# Side-chain edits in a minibinder for a PAP2 family phosphatase

The target is a bacterial phosphatase of the PAP2 family.

Target sequence: MSEFWLFLSNLGDSRWLLPMAMVLLLALPRSEARFKRRWALAIAATAGLTLASKLAFMGWGLGIQRLDFTGISGHAAMSSAVYPVVGILLATAFRSRAYFGAAAGVGLAVAIAASRLPLHAHSLAEVMAGLALGLASSAWVLRCGLPTERIPTWAMGAAVMAGLALPLAVPELHTHRFVIALAKLLSGRTTVFEHF

Starting binder sequence: MTIDEAIALVRKLRAKTSDPEVIKQLTDLEASLLAAKREYPFAGGYFDAEQGYLLYRIMSEDFPEYVASNPEVRAIFEEMKMNFERAKYQQ

Modelled complex:
């Protein structure tokens, strides 16, 4: 049972999501420059706000005890910023309806976000905040226009391979350890705040 | 557990021992928690990892019978253990 939740959760790992999204951004043609800029901005803003929420807690104890909230879930936020758009790109590449691709992407993002609960990685409030942030950012990207140009099928394969390469090559590299180090640096503390 | 609840627990544990080394550790921990509360009044009642780990270690090593026999204290101890596991899965 936990192997299923771990597999779903791994699909929301930023070490997989960010290289995959980067390849897709590079593969989109110059005629889609507006779409590329919006999606890149949405990903960066989602990542930045998620990071900021974690740093605020770890460095200065800025959490909400009543909600068991100590930072936005990165898996929930990044998955919901990336997968609805990836779904659209896949649907467009295979000449399928764009909203089917978006729906599949949202469904996957929700499943990944839900996986954090049985793994005890995040509270419900942290997961819901992540989904709200990421879905709002991807909705913003898609509301401003859908891409009409198809990306080549080899680019989809390249994106999958790029996303696989980083976590498989450096499995000990964890974004959480980086966030802890950054929180210590910015706050000047030798330890971080924790939820006990 | 909030920092106020942690301070209360530290005081309760200190009353349950006569070991001068454990009393000193708990007194020092109480002082550090009170200082942190003054220094970070807007930290939402949270406290840092070193303080939490030290409290957990003292409970497990110096008060195993009290933790096992007192349902309220045992519930707190198990909650702390679960939250340490939560931090592990965020890595």
């Amino acid at each position: 049972m936990s192997e299923f939740w771990l597999f779903l959760s791994n699909l929301g790992d930023s070490r997989w999501l960010l290289p995959m999204a980067m390849v897709l951004l590079l593969a989109l043609p110059r005629s889609e420059a507006r779409f590329k800029r919006r999606w890149a901005l949405a990903i960066a803003a989602t990542a930045g706000l998620t990071l900021a929420s974690k740093l605020a807690f770890m460095g200065w104890g800025l959490g909400i005890q009543r909600l068991d909230f100590t930072g936005i879930s990165g898996h929930a936020a990044m998955s919901s910023a990336v997968y609805p758009v990836v779904g659209i790109l896949l649907a467009t590449a295979f000449r399928s309806r764009a909203y089917f691709g978006a729906a599949a992407g949202v469904g996957l993002a929700v499943a990944i976000a839900a996986s954090r609960l049985p793994l005890h990685a995040h509270s419900l409030a942290e997961v819901m905040a992540g989904l709200a942030l990421g879905l709002a950012s991807s909705a913003w990207v898609l509301r401003c226009g859908l891409p009409t140009e198809r990306i080549p099928t080899w680019a989809m394969g390249a994106a999958v391979m790029a996303g696989l390469a980083l976590p498989l090559a450096v499995p000990e590299l964890h974004t959480h350890r980086f966030v802890i180090a950054l929180a210590k640096l910015l706050s000047g503390r030798t330890t971080v705040f924790e939820h006990f | 557990m909030t920092i106020d609840e942690a301070i209360a627990l530290v005081r309760k544990l200190r009353a349950k021992t006569s070991d001068p080394e454990v009393i000193k550790q708990l007194t020092d921990l109480e002082a550090s928690l009170l200082a942190a509360k003054r220094e970070y009044p807007f930290a939402g009642g949270y406290f840092d990892a070193e303080q939490g780990y030290l409290l957990y270690r003292i409970m497990s090593e110096d008060f195993p019978e009290y933790v096992a026999s007192n349902p309220e204290v045992r519930a707190i101890f198990e909650e702390m253990k679960m939250n340490f596991e939560r931090a592990k899965y965020q890595q």

Nothing here is measured: all structures and effects on binding are a model's predictions.

## 1. G52S

Relative to the starting design, G52S gives a far poorer predicted binder. The binder's G52, in helix 3, only grazes target F196, and with serine there the complex cannot be modelled reliably. Even a small side chain may be hard to accommodate. The starting design stands.

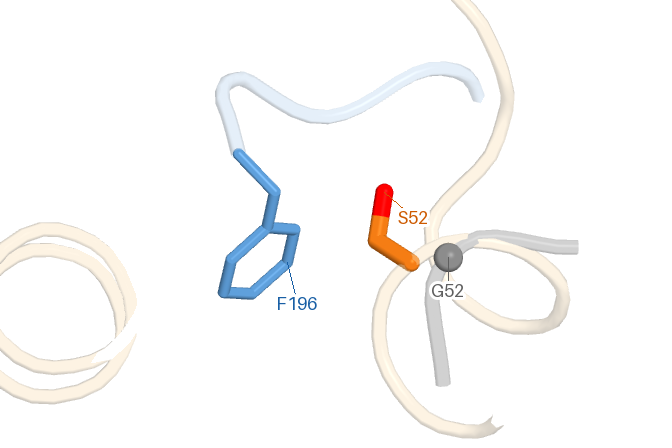
G52S beside target F196, with the old residue gray, the new one orange and the target blue. Each close-up shows one of several predicted models, with close polar atoms joined by dashes; the text follows the consensus of the predictions, so the two can differ.

## 2. F47M and E50D

The design with F47M and E50D gains predicted affinity. In the binder's loop, M47 keeps the backbone hydrogen bond to target E194 and still rests against target F196, so neither contact needs an aromatic ring. In helix 3, the shorter D50 settles against target T191, which E50 hardly met, and binder D48 also nestles against it. Binder Q91 leaves target H176. Neither edit can be credited alone, and both are carried forward.

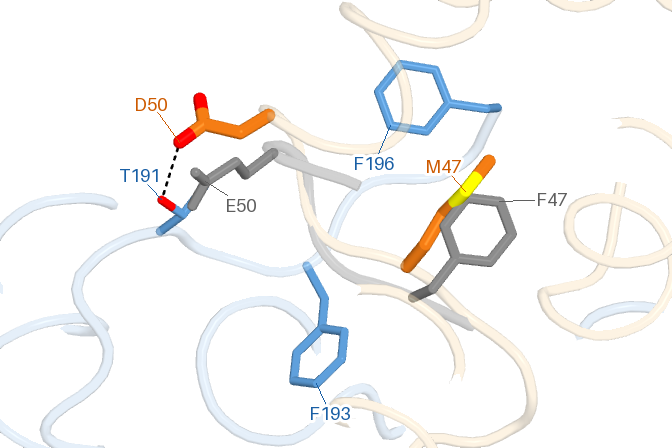
F47M and E50D with target T191, F193 and F196.

## 3. T2H and R86Y

Here T2H and R86Y are examined, and predicted binding is diminished. Histidine near the binder's N terminus makes fuller contact with target Q65. In helix 5, however, R86 forms salt bridges with target D68 and E126 and lies against H120 and A121, while tyrosine finds no lasting partner. Binder N83 also slips from target H195 and F196. Removing a positive charge from this acidic patch is the likelier cause. Neither edit is kept.

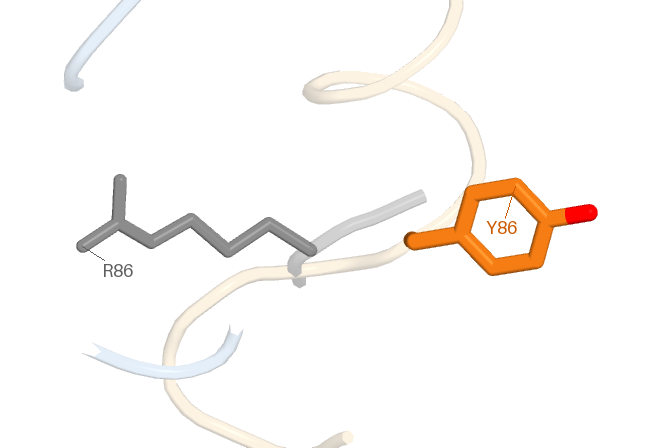
R86Y with the old binder laid onto the new pose and no target residue near enough to draw.

## 4. A36T, Y53Q and Y89I

In terms of predicted binding, A36T, Y53Q and Y89I together are a large improvement over the best design so far. T36, in helix 2, reaches target F193, where alanine made no steady contact, and binder Y40 now meets target W60. Position 53, in helix 3, only brushes target F196 with either side chain. In helix 5, I89 keeps target A121 but gives up tyrosine's contacts with L6, R116 and L119. Fuller packing against the target's aromatic rings may explain the gain, though the contributions cannot be separated. All three edits are carried forward.

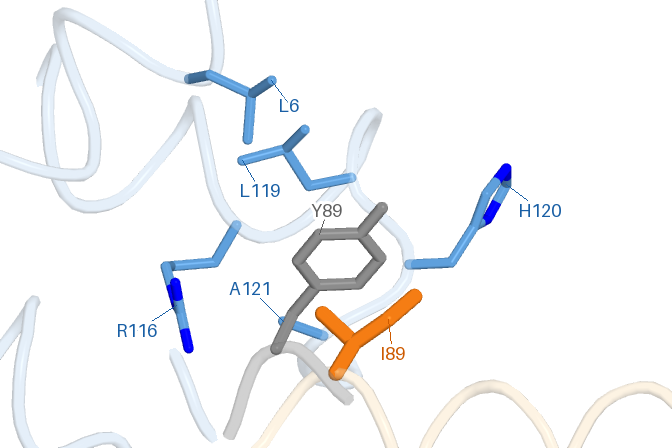
Y89I with target L6, R116, L119, H120 and A121.

## 5. T2S

Relative to the best design so far, T2S gives a roughly equivalent predicted binder. Without threonine's methyl group, this loop residue's contact with target Q65 becomes marginal, which suggests that the contact contributes little. T2 is retained.

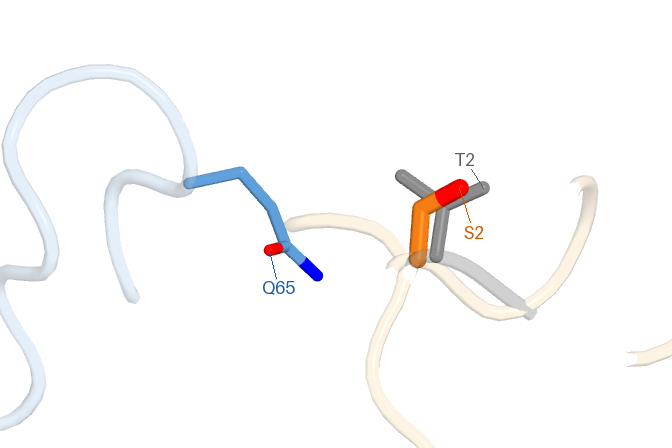
T2S beside target Q65.

## 6. G52F

The G52F design suffers a large loss of predicted affinity. The new ring in helix 3 presses against target F196, but binder M80 loses that residue and binder N83 loses its packing with target H195. The added bulk seems to displace existing contacts. Since serine also fares badly, the position probably needs to stay open, and glycine remains.

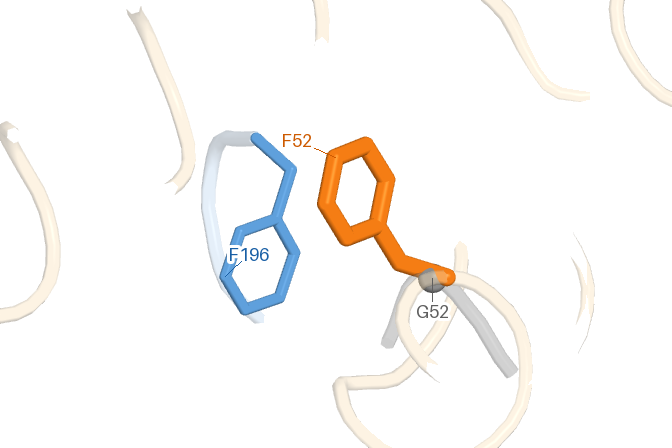
G52F beside target F196.

## 7. Y46T, D48E and Q91I

Here the loop edits Y46T, D48E and Q91I are examined, and predicted binding is greatly diminished. Beforehand, binder Y46 lies among target F57, G63, Q65, T70 and H195 and hydrogen-bonds to the target backbone at I64 and Q65. Binder D48 pairs with target R189, and binder Q91 is back against target H176. The edited binder has no dependable placement, so its contacts are unknown, though threonine is plausibly too small to replace the ring. The edits are dropped.

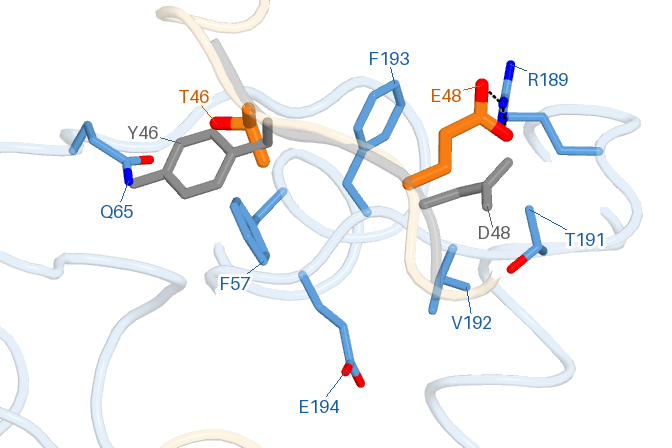
Y46T and D48E with target residues including F57, Q65, R189 and T191.

## 8. Y40N, D48K and G52A

In terms of predicted binding, Y40N, D48K and G52A are a long step backward. In the binder's loop, N40 keeps a hydrogen bond to target R189 but no longer reaches target W60. K48 puts a positive charge beside that same arginine, where aspartate made a salt bridge. A52 touches target F196, and binder M80 again loses it. Lost packing, repulsion and crowding could each contribute, and no edit is kept.

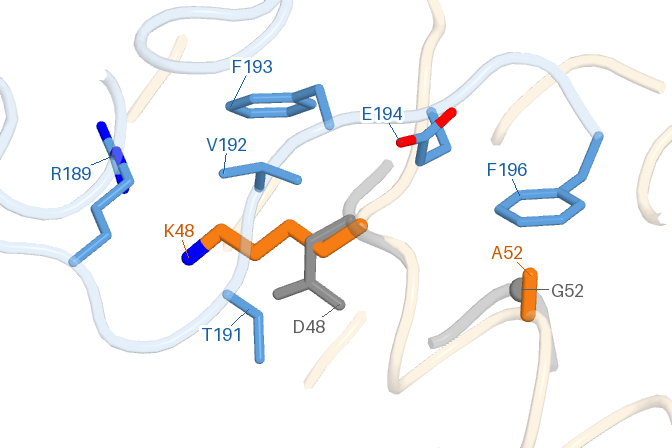
D48K and G52A with target residues including R189, V192, F193 and F196.

## 9. Y46N, A49Y and G52M

Relative to the best design so far, Y46N, A49Y and G52M make a much poorer predicted binder. Binder A49, in helix 3, normally sits against target E194 and shares a backbone hydrogen bond with target V192. The edits enlarge two small helix residues and remove the Y46 ring, and no trustworthy complex emerges to show which matters most. All three are discarded.

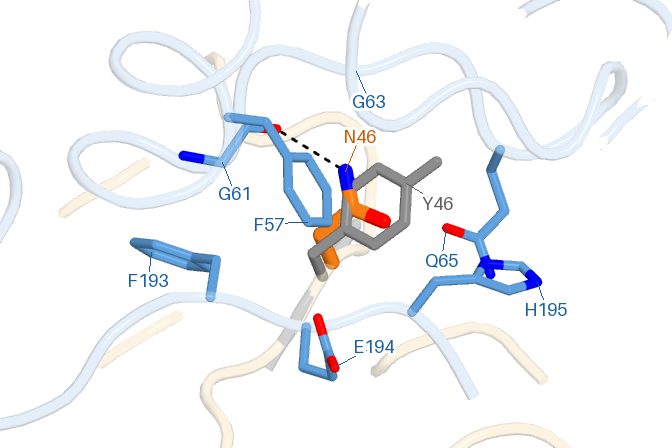
Y46N with target residues including F57, G63, Q65 and H195.

## 10. F42R and M47V

The design with F42R and M47V loses predicted affinity. Loop position 42 only skims target L62 either way, and V47 preserves methionine's contacts with target E194 and F196, so these contacts do not explain the loss. Elsewhere, hydrogen bonds disappear between binder Y46 and target I64 and between binder D50 and target T191, perhaps because the loop shifts. Neither edit is kept.

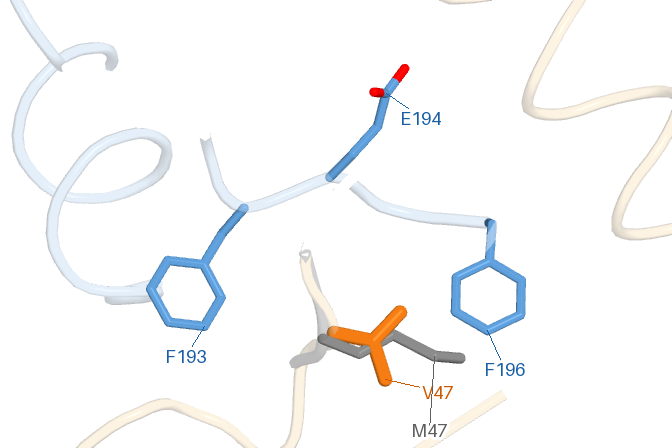
M47V with target F193, E194 and F196.

## 11. F84I

Here F84I is examined, and predicted binding is enhanced. Both side chains lean on target F196 from helix 5, so the contacts show no clear cause. The smaller isoleucine stays hydrophobic and may fit better around the target's ring. The edit is carried forward.

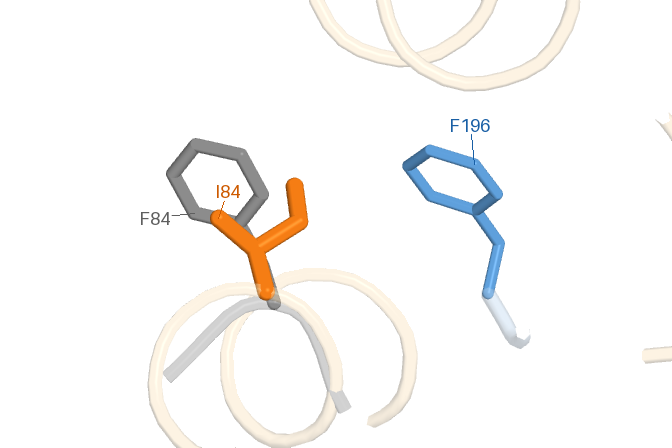
F84I beside target F196.

## 12. Y46L, A49Y and G52Y

In terms of predicted binding, Y46L, A49Y and G52Y fall far behind the best design so far. Leucine is hydrophobic but lacks a hydrogen-bonding side chain to offer the backbone of target Q65. The new tyrosines add bulk to helix 3, where small residues faced target E194 and F196. Any explanation is tentative because the binder's placement is uncertain. The edits are set aside.

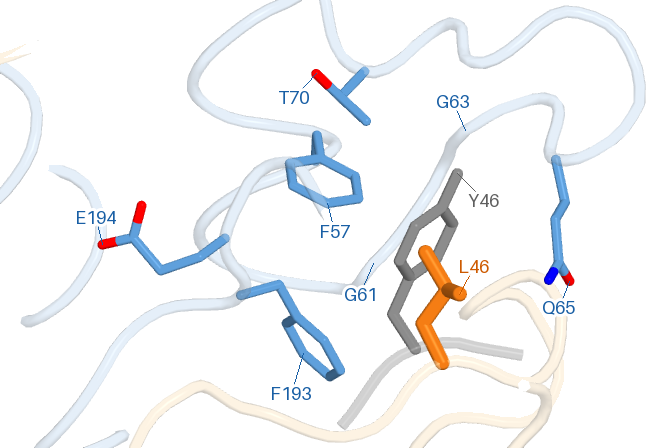
Y46L with target residues including F57, G63, Q65 and T70.

## 13. A49G

Relative to the best design so far, A49G leaves predicted binding about the same. Glycine gives up the packing against target E194 but keeps the backbone hydrogen bond to target V192, so the methyl group appears dispensable. With no clear gain, A49 stays.

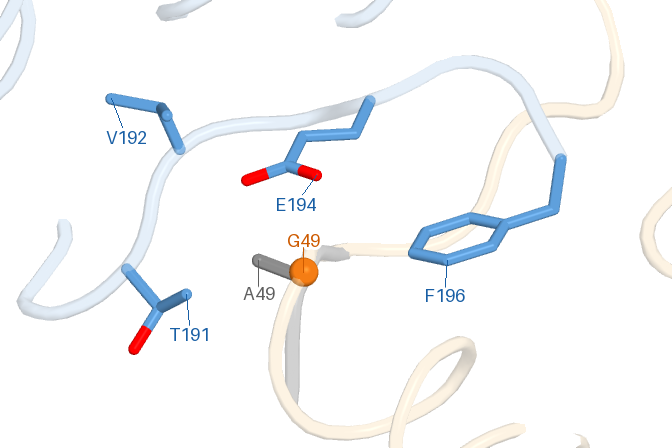
A49G with target T191, V192, E194 and F196.

## 14. Y40M, Y46Q and Q90T

The design with Y40M, Y46Q and Q90T shows a large loss of predicted affinity. M40 still covers target W60 and F193 but loses target R189. Q46 retains target F57 and Q65 and picks up G61 and F193, while leaving G63, T70 and H195. Nearby, binder G44 loses its hydrogen bonds to target G61 and Q65. In helix 5, T90 touches target A121 without bonding to its backbone. The lost hydrogen bonds offer a plausible explanation, and none of the edits is kept.

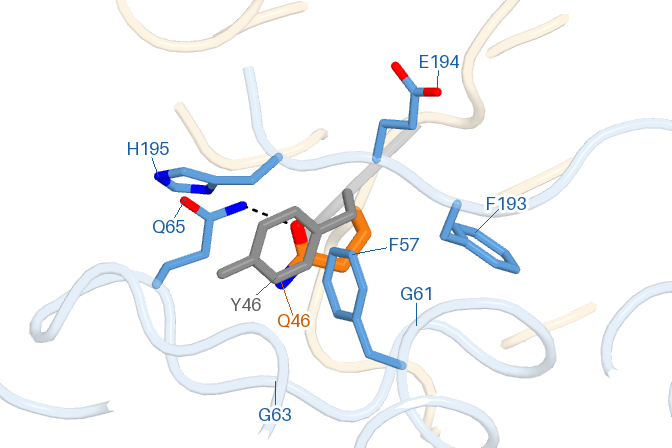
Y46Q with target residues including F57, G61, Q65 and F193.

## 15. M1E, D48E and I89A

Here M1E, D48E and I89A are examined, and predicted binding is sharply diminished. At the binder's N terminus, E1 loses the backbone hydrogen bond to target F196. E48 keeps the salt bridge with target R189, but neighboring binder D50 loses its hydrogen bond to target T191. A89 still meets target A121. The lost terminal bond or the longer acid at 48 may be responsible. The best design so far is unchanged.

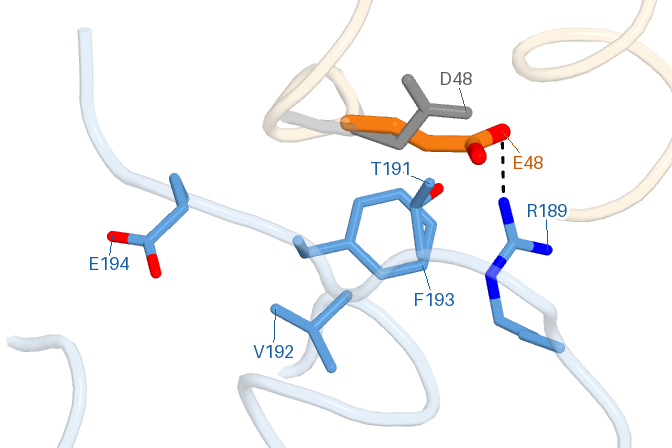
D48E with target R189, T191, V192, F193 and E194.

## 16. F42V and Q90M

In terms of predicted binding, F42V and Q90M are a step backward. Like phenylalanine, V42 scarcely reaches target L62. M90 lacks glutamine's amide and trades the hydrogen bond and packing at target A121 for contact with target H122. That trade may be costly, although both designs that replace F42 also rank lower. Neither edit is kept.

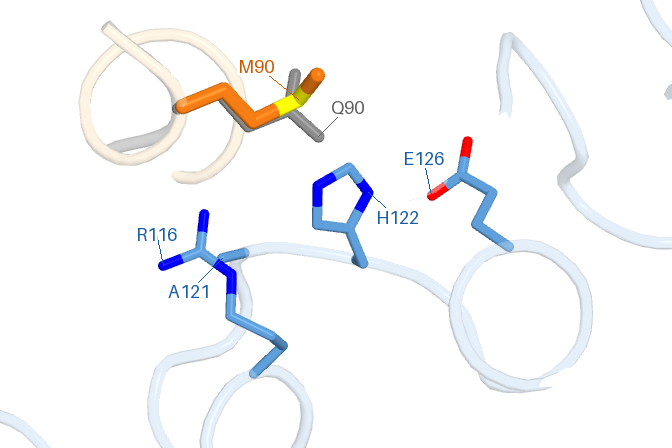
Q90M with target R116, A121, H122 and E126.

## The best design and what the target favors

The best design overall carries A36T, F47M, E50D, Y53Q, F84I and Y89I, and is predicted to bind far better than the start.

Final binder sequence: MTIDEAIALVRKLRAKTSDPEVIKQLTDLEASLLATKREYPFAGGYMDADQGQLLYRIMSEDFPEYVASNPEVRAIFEEMKMNIERAKIQQ

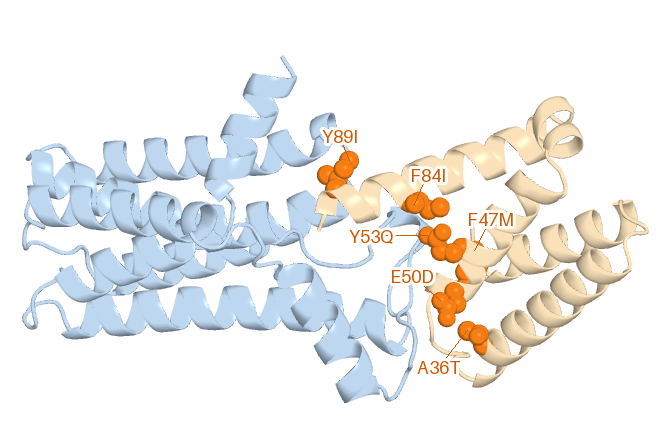
The final complex, with the target pale blue, the binder pale orange and side chains that differ from the start as orange spheres.

The predictions favor a binder whose residues 47 and 49 make backbone hydrogen bonds along the target's C-terminal tail. Around these sit tyrosines at 40 and 46, which combine broad packing with hydrogen bonds, and aspartates at 48 and 50, facing target R189 and T191. Binder T36 meets target F193, while the nonaromatic, hydrophobic M47, M80 and I84 surround target F196. Further along helix 5, the favored design offers R86 to target D68, and I89 and Q90 to target A121.

The clearest thing to avoid is a side chain at binder position 52. With less certainty, because the edits come in groups, the predictions also disfavor replacing Y40, F42 or Y46, lengthening D48 or reversing its charge, and removing the charge of R86 or the amide of Q90. Trimming a methyl group from binder position 2 or 49 is predicted to make little difference.